Interviewer: What is the target?

Designer: YjhB, a NUDIX-family ADP-ribose pyrophosphatase from Rhizobiaceae. The site is a largely acidic surface formed by a helical stretch and neighbouring loops.

Interviewer: The target sequence, possibly a single domain, is: MTASPPPALASSAIVVRNGRYLLVRRSKPPSADMFAFPGGRAEPGETPAETAVRELFEETGITGSVPVLFATYDLPVDTADGAGGRHFFLSVFRVEADIDAEAVAGDDAASLGWYTAAEIADLPAPPSVRDCIARLEAMRE

The starting nanobody, numbered sequentially rather than by an antibody scheme, is: DVQLVESGGGLVQPGGSLRLSCAASESIAGIYVLAWYRQGPGEQRELVAVIFLGGTTKYADSVKGRFTISRDNAKNMVYLLMSNLRPEDTAVYYCNRGISAPWGQGTQVTVSS

The predicted pose of the binder on its target:
């Protein structure tokens, strides 16, 4: 008897600069043209925080620090987050970066940009990203 | 603020080796990203190598296979082992944690016959 495979572990990083969130536009299926926080799968032996900071660097060139867990999402194979039919457990971190850091899109991103919450409302983005943005905006009074 | 002080630079012949050291004033055990940069004459500062808290390393294409970054959290040290050095590696080398941290004085590496 074989058990269902455990979820693949993934992390993403929320970076905020001047009231704007860093998003990457995905270039490849299944999430092509979706806007998401920088992120990806854990490497063997990585903690979720380490994954978030590493993926931020790999996808944007930004060296981040002080990752603080913000949210987690259990994304079964049928989720609208575009997980490609794979069960993921996603950990989302707030990550600090230099205010002047220049982000350069990595191999897996078509482009990247800094967006306000209002702009993100008009972008195709996964439910987890919309949830994080809504929660973060509610914390700002 | 964590202070990072570079040392170990010097004059070396092409093909030679050199080990740079970066001493931190406080514990680096909780620092997720530590990196070496360099700036050649008249050039912009460029990333050379990065080491993440989990041990993953990444390198600029120009140094891949020749340079090795490492960290010793117990000694609060970051190292850059440079081998098969070329004249193009001549630069001031800096160690930095990446986020709004001030740059140190760096350590000069000169590769010349």

How should we read the results?

Designer: Every structure and outcome here is a model's prediction, untested by experiment. Each variant is compared with the working design, the best so far.

Interviewer: What does I to R at position 99, in the binder's CDR3, do?

Designer: I99 has no contacts to cite, because the starting design lacks a reliable pose. Predicted binding is stronger, so this becomes the working design. R99 forms a backbone hydrogen bond to the target's D98, and its positive charge probably suits the acidic surroundings.

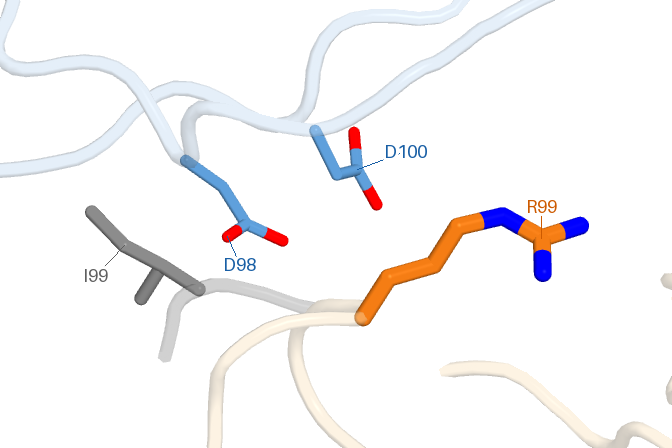
I to R at 99, old binder overlaid on the new pose, with the old side chain gray, the new orange, and target D98 and D100 blue. Each close-up shows one of several predicted models, with close polar atoms joined by dashes; the description keeps to bonds found in a majority of the models.

Interviewer: And G to K at position 54, in CDR2?

Designer: The glycine grazes the target's E50. The variant is far less likely to bind, by the model, and has no dependable pose. The loop may need glycine's small size or backbone freedom.

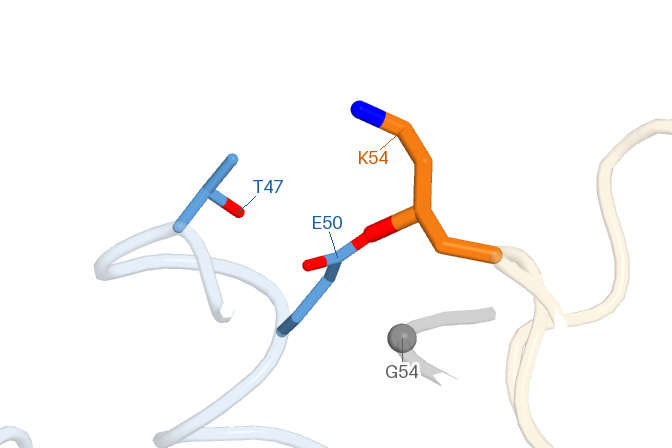
G to K at 54, with target T47 and E50.

Interviewer: What about T to I at position 56, also in CDR2?

Designer: The threonine rests against the target's R54. The modelled interface improves, and the substitution stays. Isoleucine reaches target E43 and E46 as well as R54, plausibly lying along the nonpolar stems of those charged side chains.

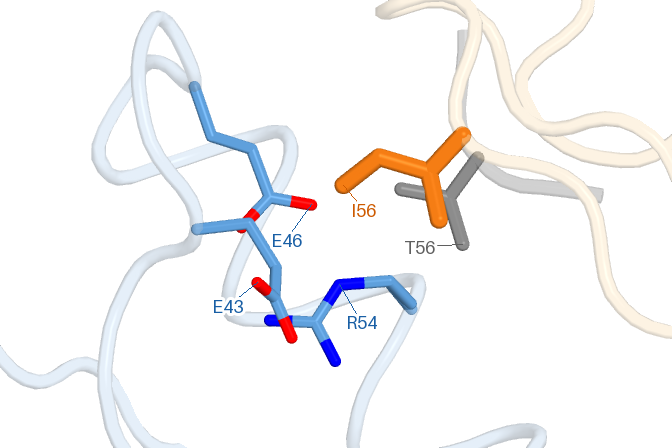
T to I at 56, with target E43, E46 and R54.

Interviewer: Back in CDR3, S to T at position 100?

Designer: The serine sits against the target's D98 and hydrogen-bonds to it. Predicted affinity falls sharply. Threonine holds no stable contact with the target, perhaps because branching so near the backbone disturbs the fit.

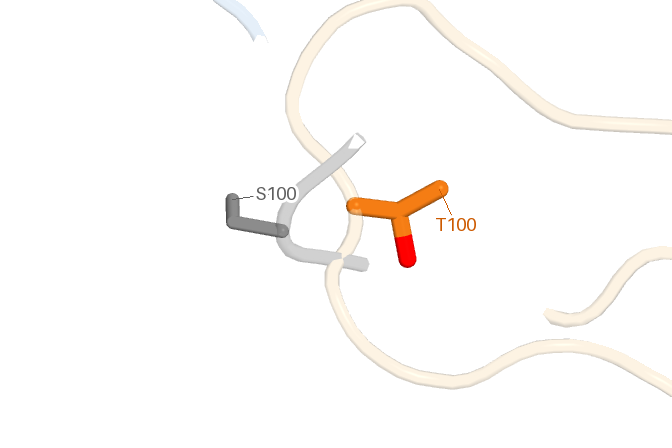
S to T at 100, old binder overlaid on the new pose, with no target residue close enough to draw.

Interviewer: Suppose F to W at position 52, in CDR2, comes with S to D at position 100?

Designer: F52 lies against the target's R54 and F57, while S100 bonds to its D98. This is a much poorer predicted binder, with no reliable pose. Tryptophan could be too bulky and aspartate could be repelled, but this variant cannot separate them.

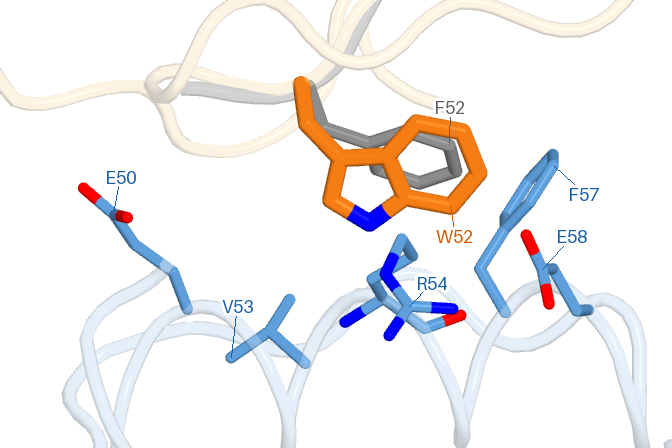
F to W at 52, overlaid on the earlier design's pose, with target E50, V53, R54, F57 and E58.

Interviewer: And S to D at position 100 alone?

Designer: That again replaces the serine bonded to target D98. Predicted binding is much weaker. The aspartate still touches D98, putting like charges together, so repulsion is the likely cause. This substitution is damaging enough by itself that tryptophan's effect remains unknown.

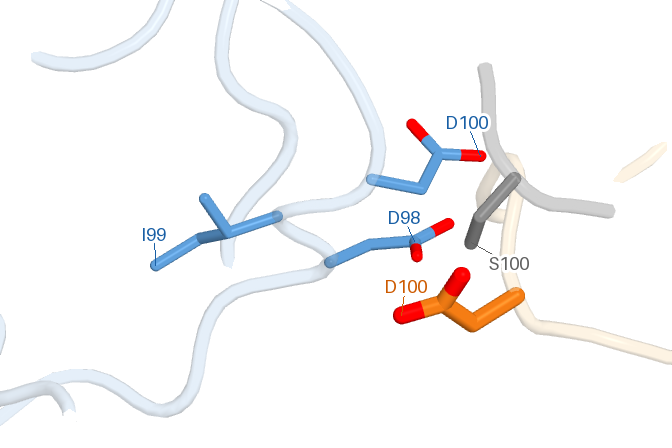
S to D at 100, with target D98, I99 and D100.

Interviewer: How does F to Y at position 52 fare?

Designer: The phenylalanine meets target R54 and F57, and with tyrosine the modelled interface deteriorates. The ring keeps those partners, but the binder's L53 loses contact with target E50. The binder's K58 gains a salt bridge to target E43 while nearing the positive R54. The added hydroxyl may be shifting the loop.

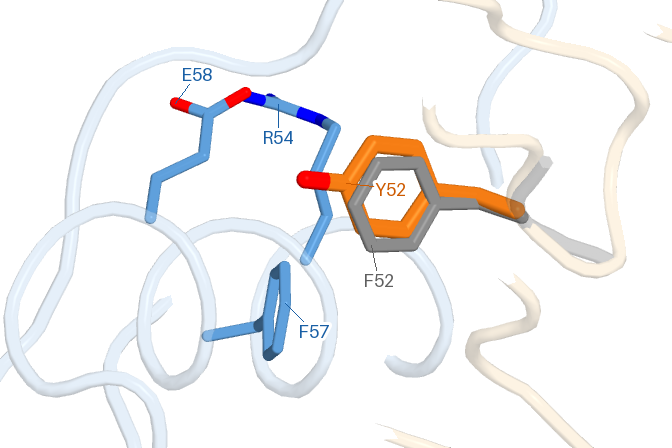
F to Y at 52, with target R54, F57 and E58.

Interviewer: What about R to H at position 97, in CDR3?

Designer: The arginine only brushes the target's T63. Predicted affinity is about the same, and the working design keeps arginine. Histidine touches T63 just as lightly, suggesting this side chain contributes little.

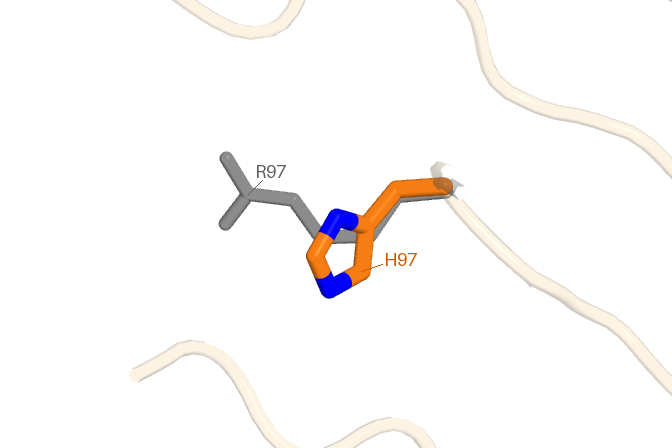
R to H at 97, with no target residue close enough to draw.

Interviewer: And K to R at position 58, in CDR2?

Designer: The lysine forms a salt bridge with the target's E58. Predicted affinity rises, and arginine is carried forward. It bridges to both E43 and E58 on the target. Its broad, charged tip presumably spans them well enough to offset the target's nearby R54.

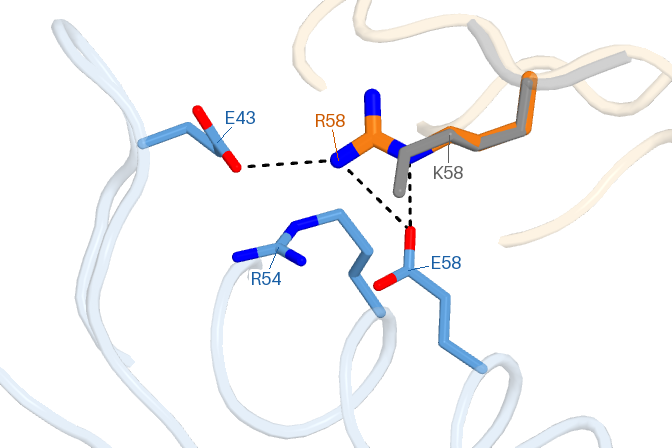
K to R at 58, with target E43, R54 and E58.

Interviewer: What happens with I to S at position 56?

Designer: The isoleucine lies across target E43, E46 and R54. The modelled interface deteriorates badly. Serine hydrogen-bonds to E43 and E46 but loses the packing. Together with the threonine comparison, this suggests nonpolar bulk is worth more here than a hydroxyl.

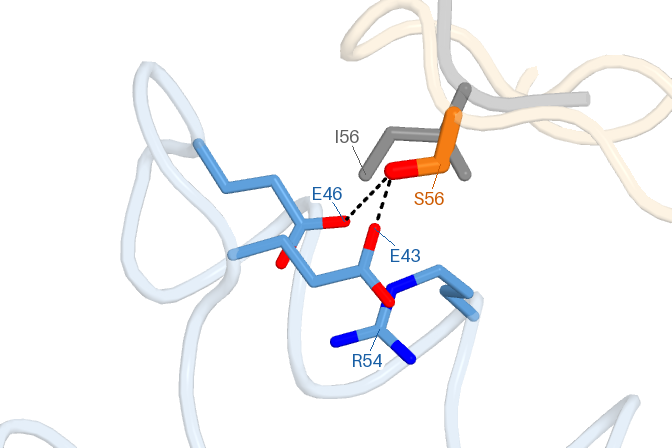
I to S at 56, with target E43, E46 and R54.

Interviewer: In CDR3, G to E at position 98?

Designer: This glycine skims the target's T63. The variant is a poorer predicted binder. Glutamate presses more fully against T63, so the contacts don't explain the loss, though it may reflect reduced loop flexibility.

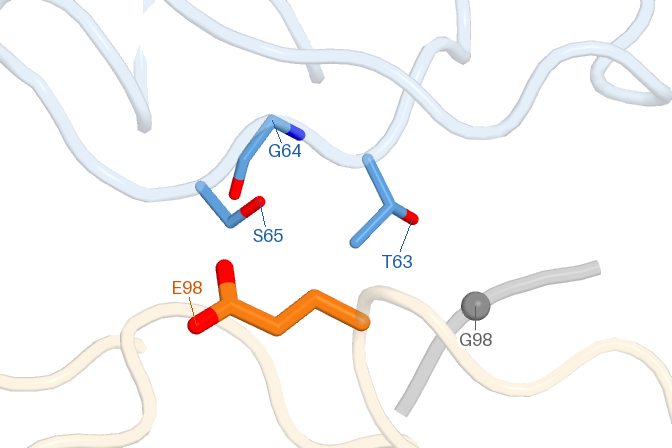
G to E at 98, old binder overlaid on the new pose, with target T63, G64 and S65.

Interviewer: And V to A at position 33, in CDR1?

Designer: The valine nestles against the target's F57 and T63. Predicted binding weakens greatly. Alanine only grazes target V53 and T63 and no longer reaches F57, probably leaving a gap in the hydrophobic packing.

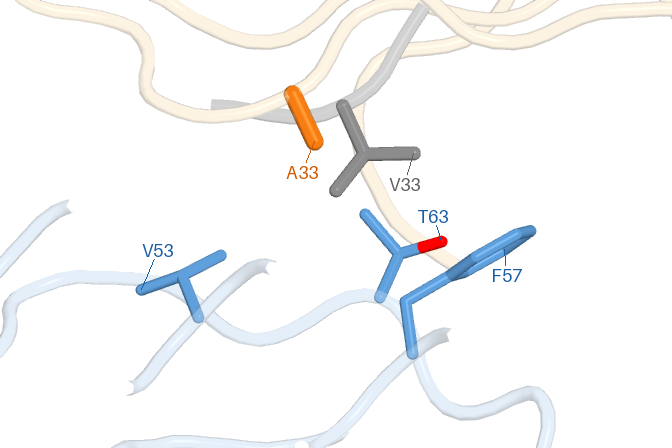
V to A at 33, with target V53, F57 and T63.

Interviewer: Next door, Y to F at position 32?

Designer: The tyrosine leans on target E50, V53 and P67. By the model, the variant is less likely to bind. Phenylalanine keeps those contacts and adds target A49, so they offer no clear explanation for the hydroxyl's apparent value.

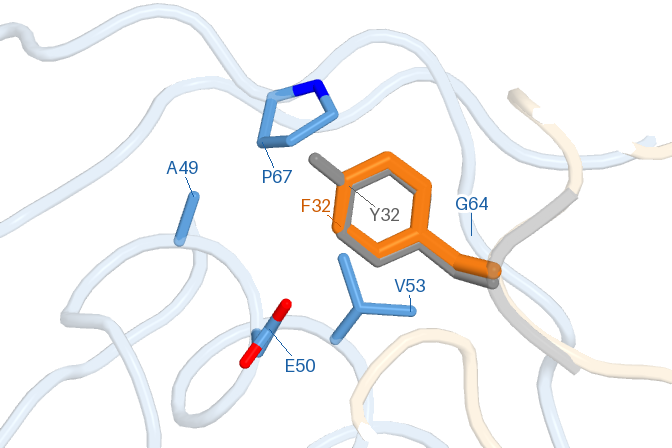
Y to F at 32, with target A49, E50, V53, G64 and P67.

Interviewer: What does G to R at position 54 do?

Designer: It replaces the glycine that lightly touches target E50, and predicted affinity falls steeply. Yet arginine sits against the target's G45 and E50, hydrogen-bonding to the G45 backbone and salt-bridging to E50. As with lysine, giving up glycine seems to cost more than a positive charge repays.

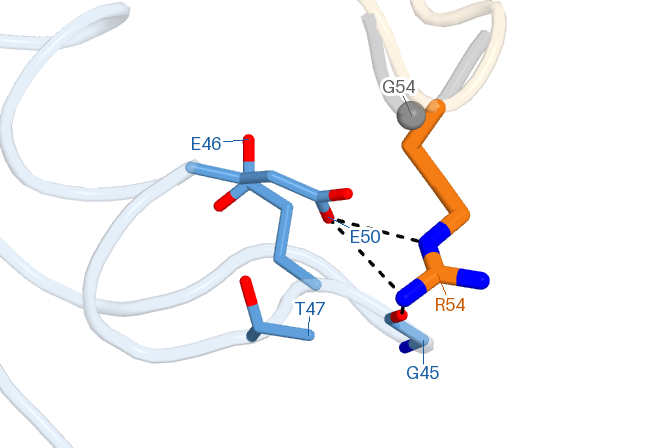
G to R at 54, with target G45, E46, T47 and E50.

Interviewer: And G to H at position 98?

Designer: The glycine has only its faint contact with target T63. Predicted binding is weaker. Histidine rests on target T63 and D98 and hydrogen-bonds to the latter, so the cost may lie in the loop's shape.

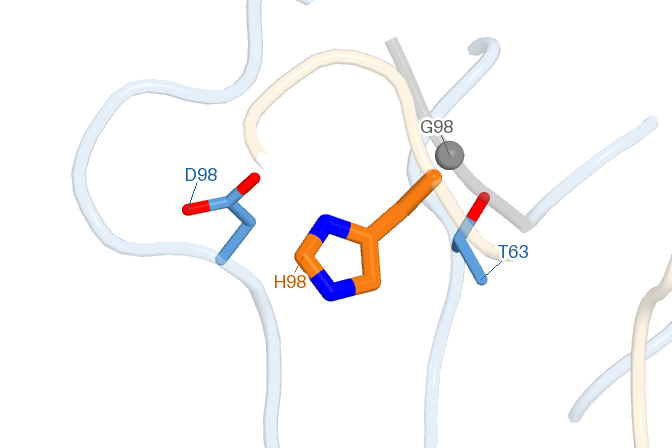
G to H at 98, with target T63 and D98.

Interviewer: How about R to I at position 58?

Designer: The arginine pairs with target E43 and E58, close to its R54. The variant is a far poorer predicted binder and has no trustworthy pose. Isoleucine cannot form salt bridges, which suggests they help anchor the nanobody.

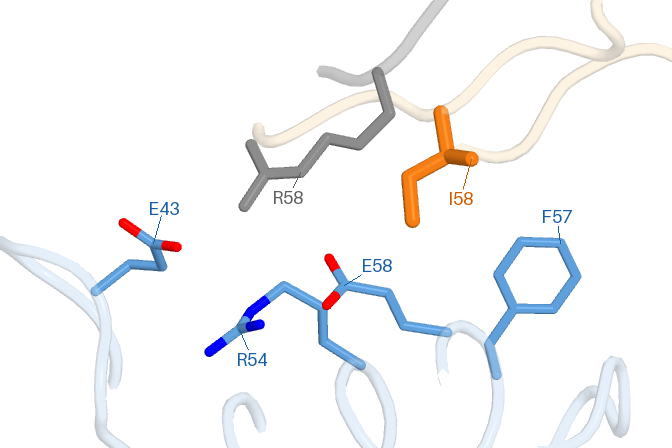
R to I at 58, with target E43, R54, F57 and E58.

Interviewer: And G to V at position 98?

Designer: Again, the glycine just skims target T63. Predicted affinity falls. Valine contacts the target's D98 instead. Acidic, aromatic and aliphatic replacements all fare worse, pointing to a need for glycine's compactness or flexibility.

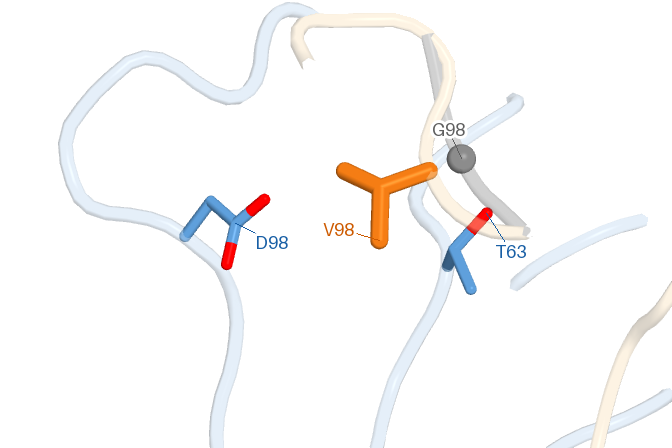
G to V at 98, with target T63 and D98.

Interviewer: What about L to K at position 53, in CDR2, together with S to F at position 100?

Designer: L53 has slight contact with the target's E50, and S100 sits against its D98. The modelled interface improves, and both substitutions are kept. K53 forms a salt bridge with E50, F100 settles on target A101, and the binder's R99 now meets target V104. Charge pairing and new nonpolar contact could each help, but neither substitution is tested alone.

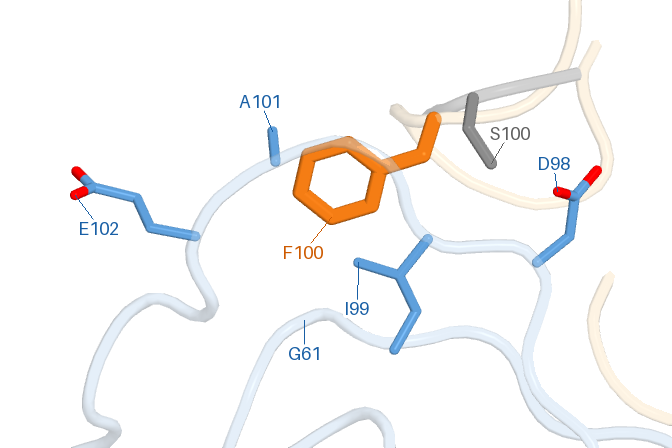
S to F at 100, with target G61, D98, I99, A101 and E102.

Interviewer: Which design is best overall?

Designer: That last variant, carrying K53, I56, R58, R99 and F100. It is a far better predicted binder than the start, and its interface is modelled with confidence.

Its sequence is: DVQLVESGGGLVQPGGSLRLSCAASESIAGIYVLAWYRQGPGEQRELVAVIFKGGITRYADSVKGRFTISRDNAKNMVYLLMSNLRPEDTAVYYCNRGRFAPWGQGTQVTVSS

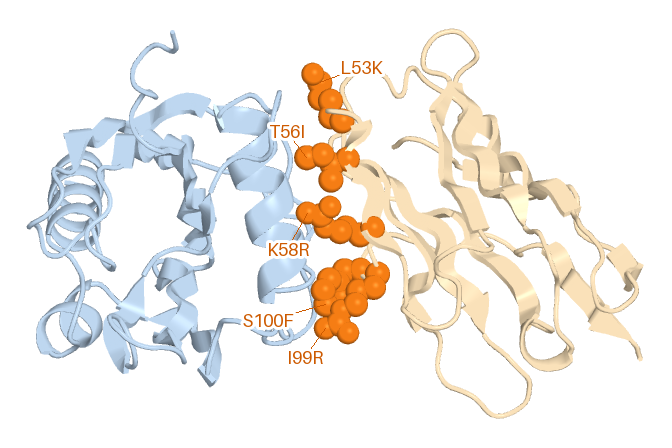
The final complex, with the target pale blue, the binder pale orange, and side chains that differ from the start as orange spheres.

Interviewer: So what does this target want from a binder?

Designer: The predictions favor a hydrophobic centre flanked by positive charges. The binder's V33, F52, V50 and framework L47 gather around the target's F57. Tyrosine at 32 covers target A49, E50, V53 and P67, and isoleucine at 56 lies over target E43, E46 and R54.

Arginine is favored at 58, facing target E43 and E58, and at 99, beside target V104. Lysine at 53 and phenylalanine at 100 are supported only as a pair. Position 97 makes a backbone hydrogen bond to target T63 and accepts arginine or histidine.

The predictions favor keeping glycine at 54 and 98, even when replacements add contacts. They argue against shrinking 33 or 56, removing the charge at 58, adding a hydroxyl at 52 or removing it at 32, and placing threonine or aspartate at 100.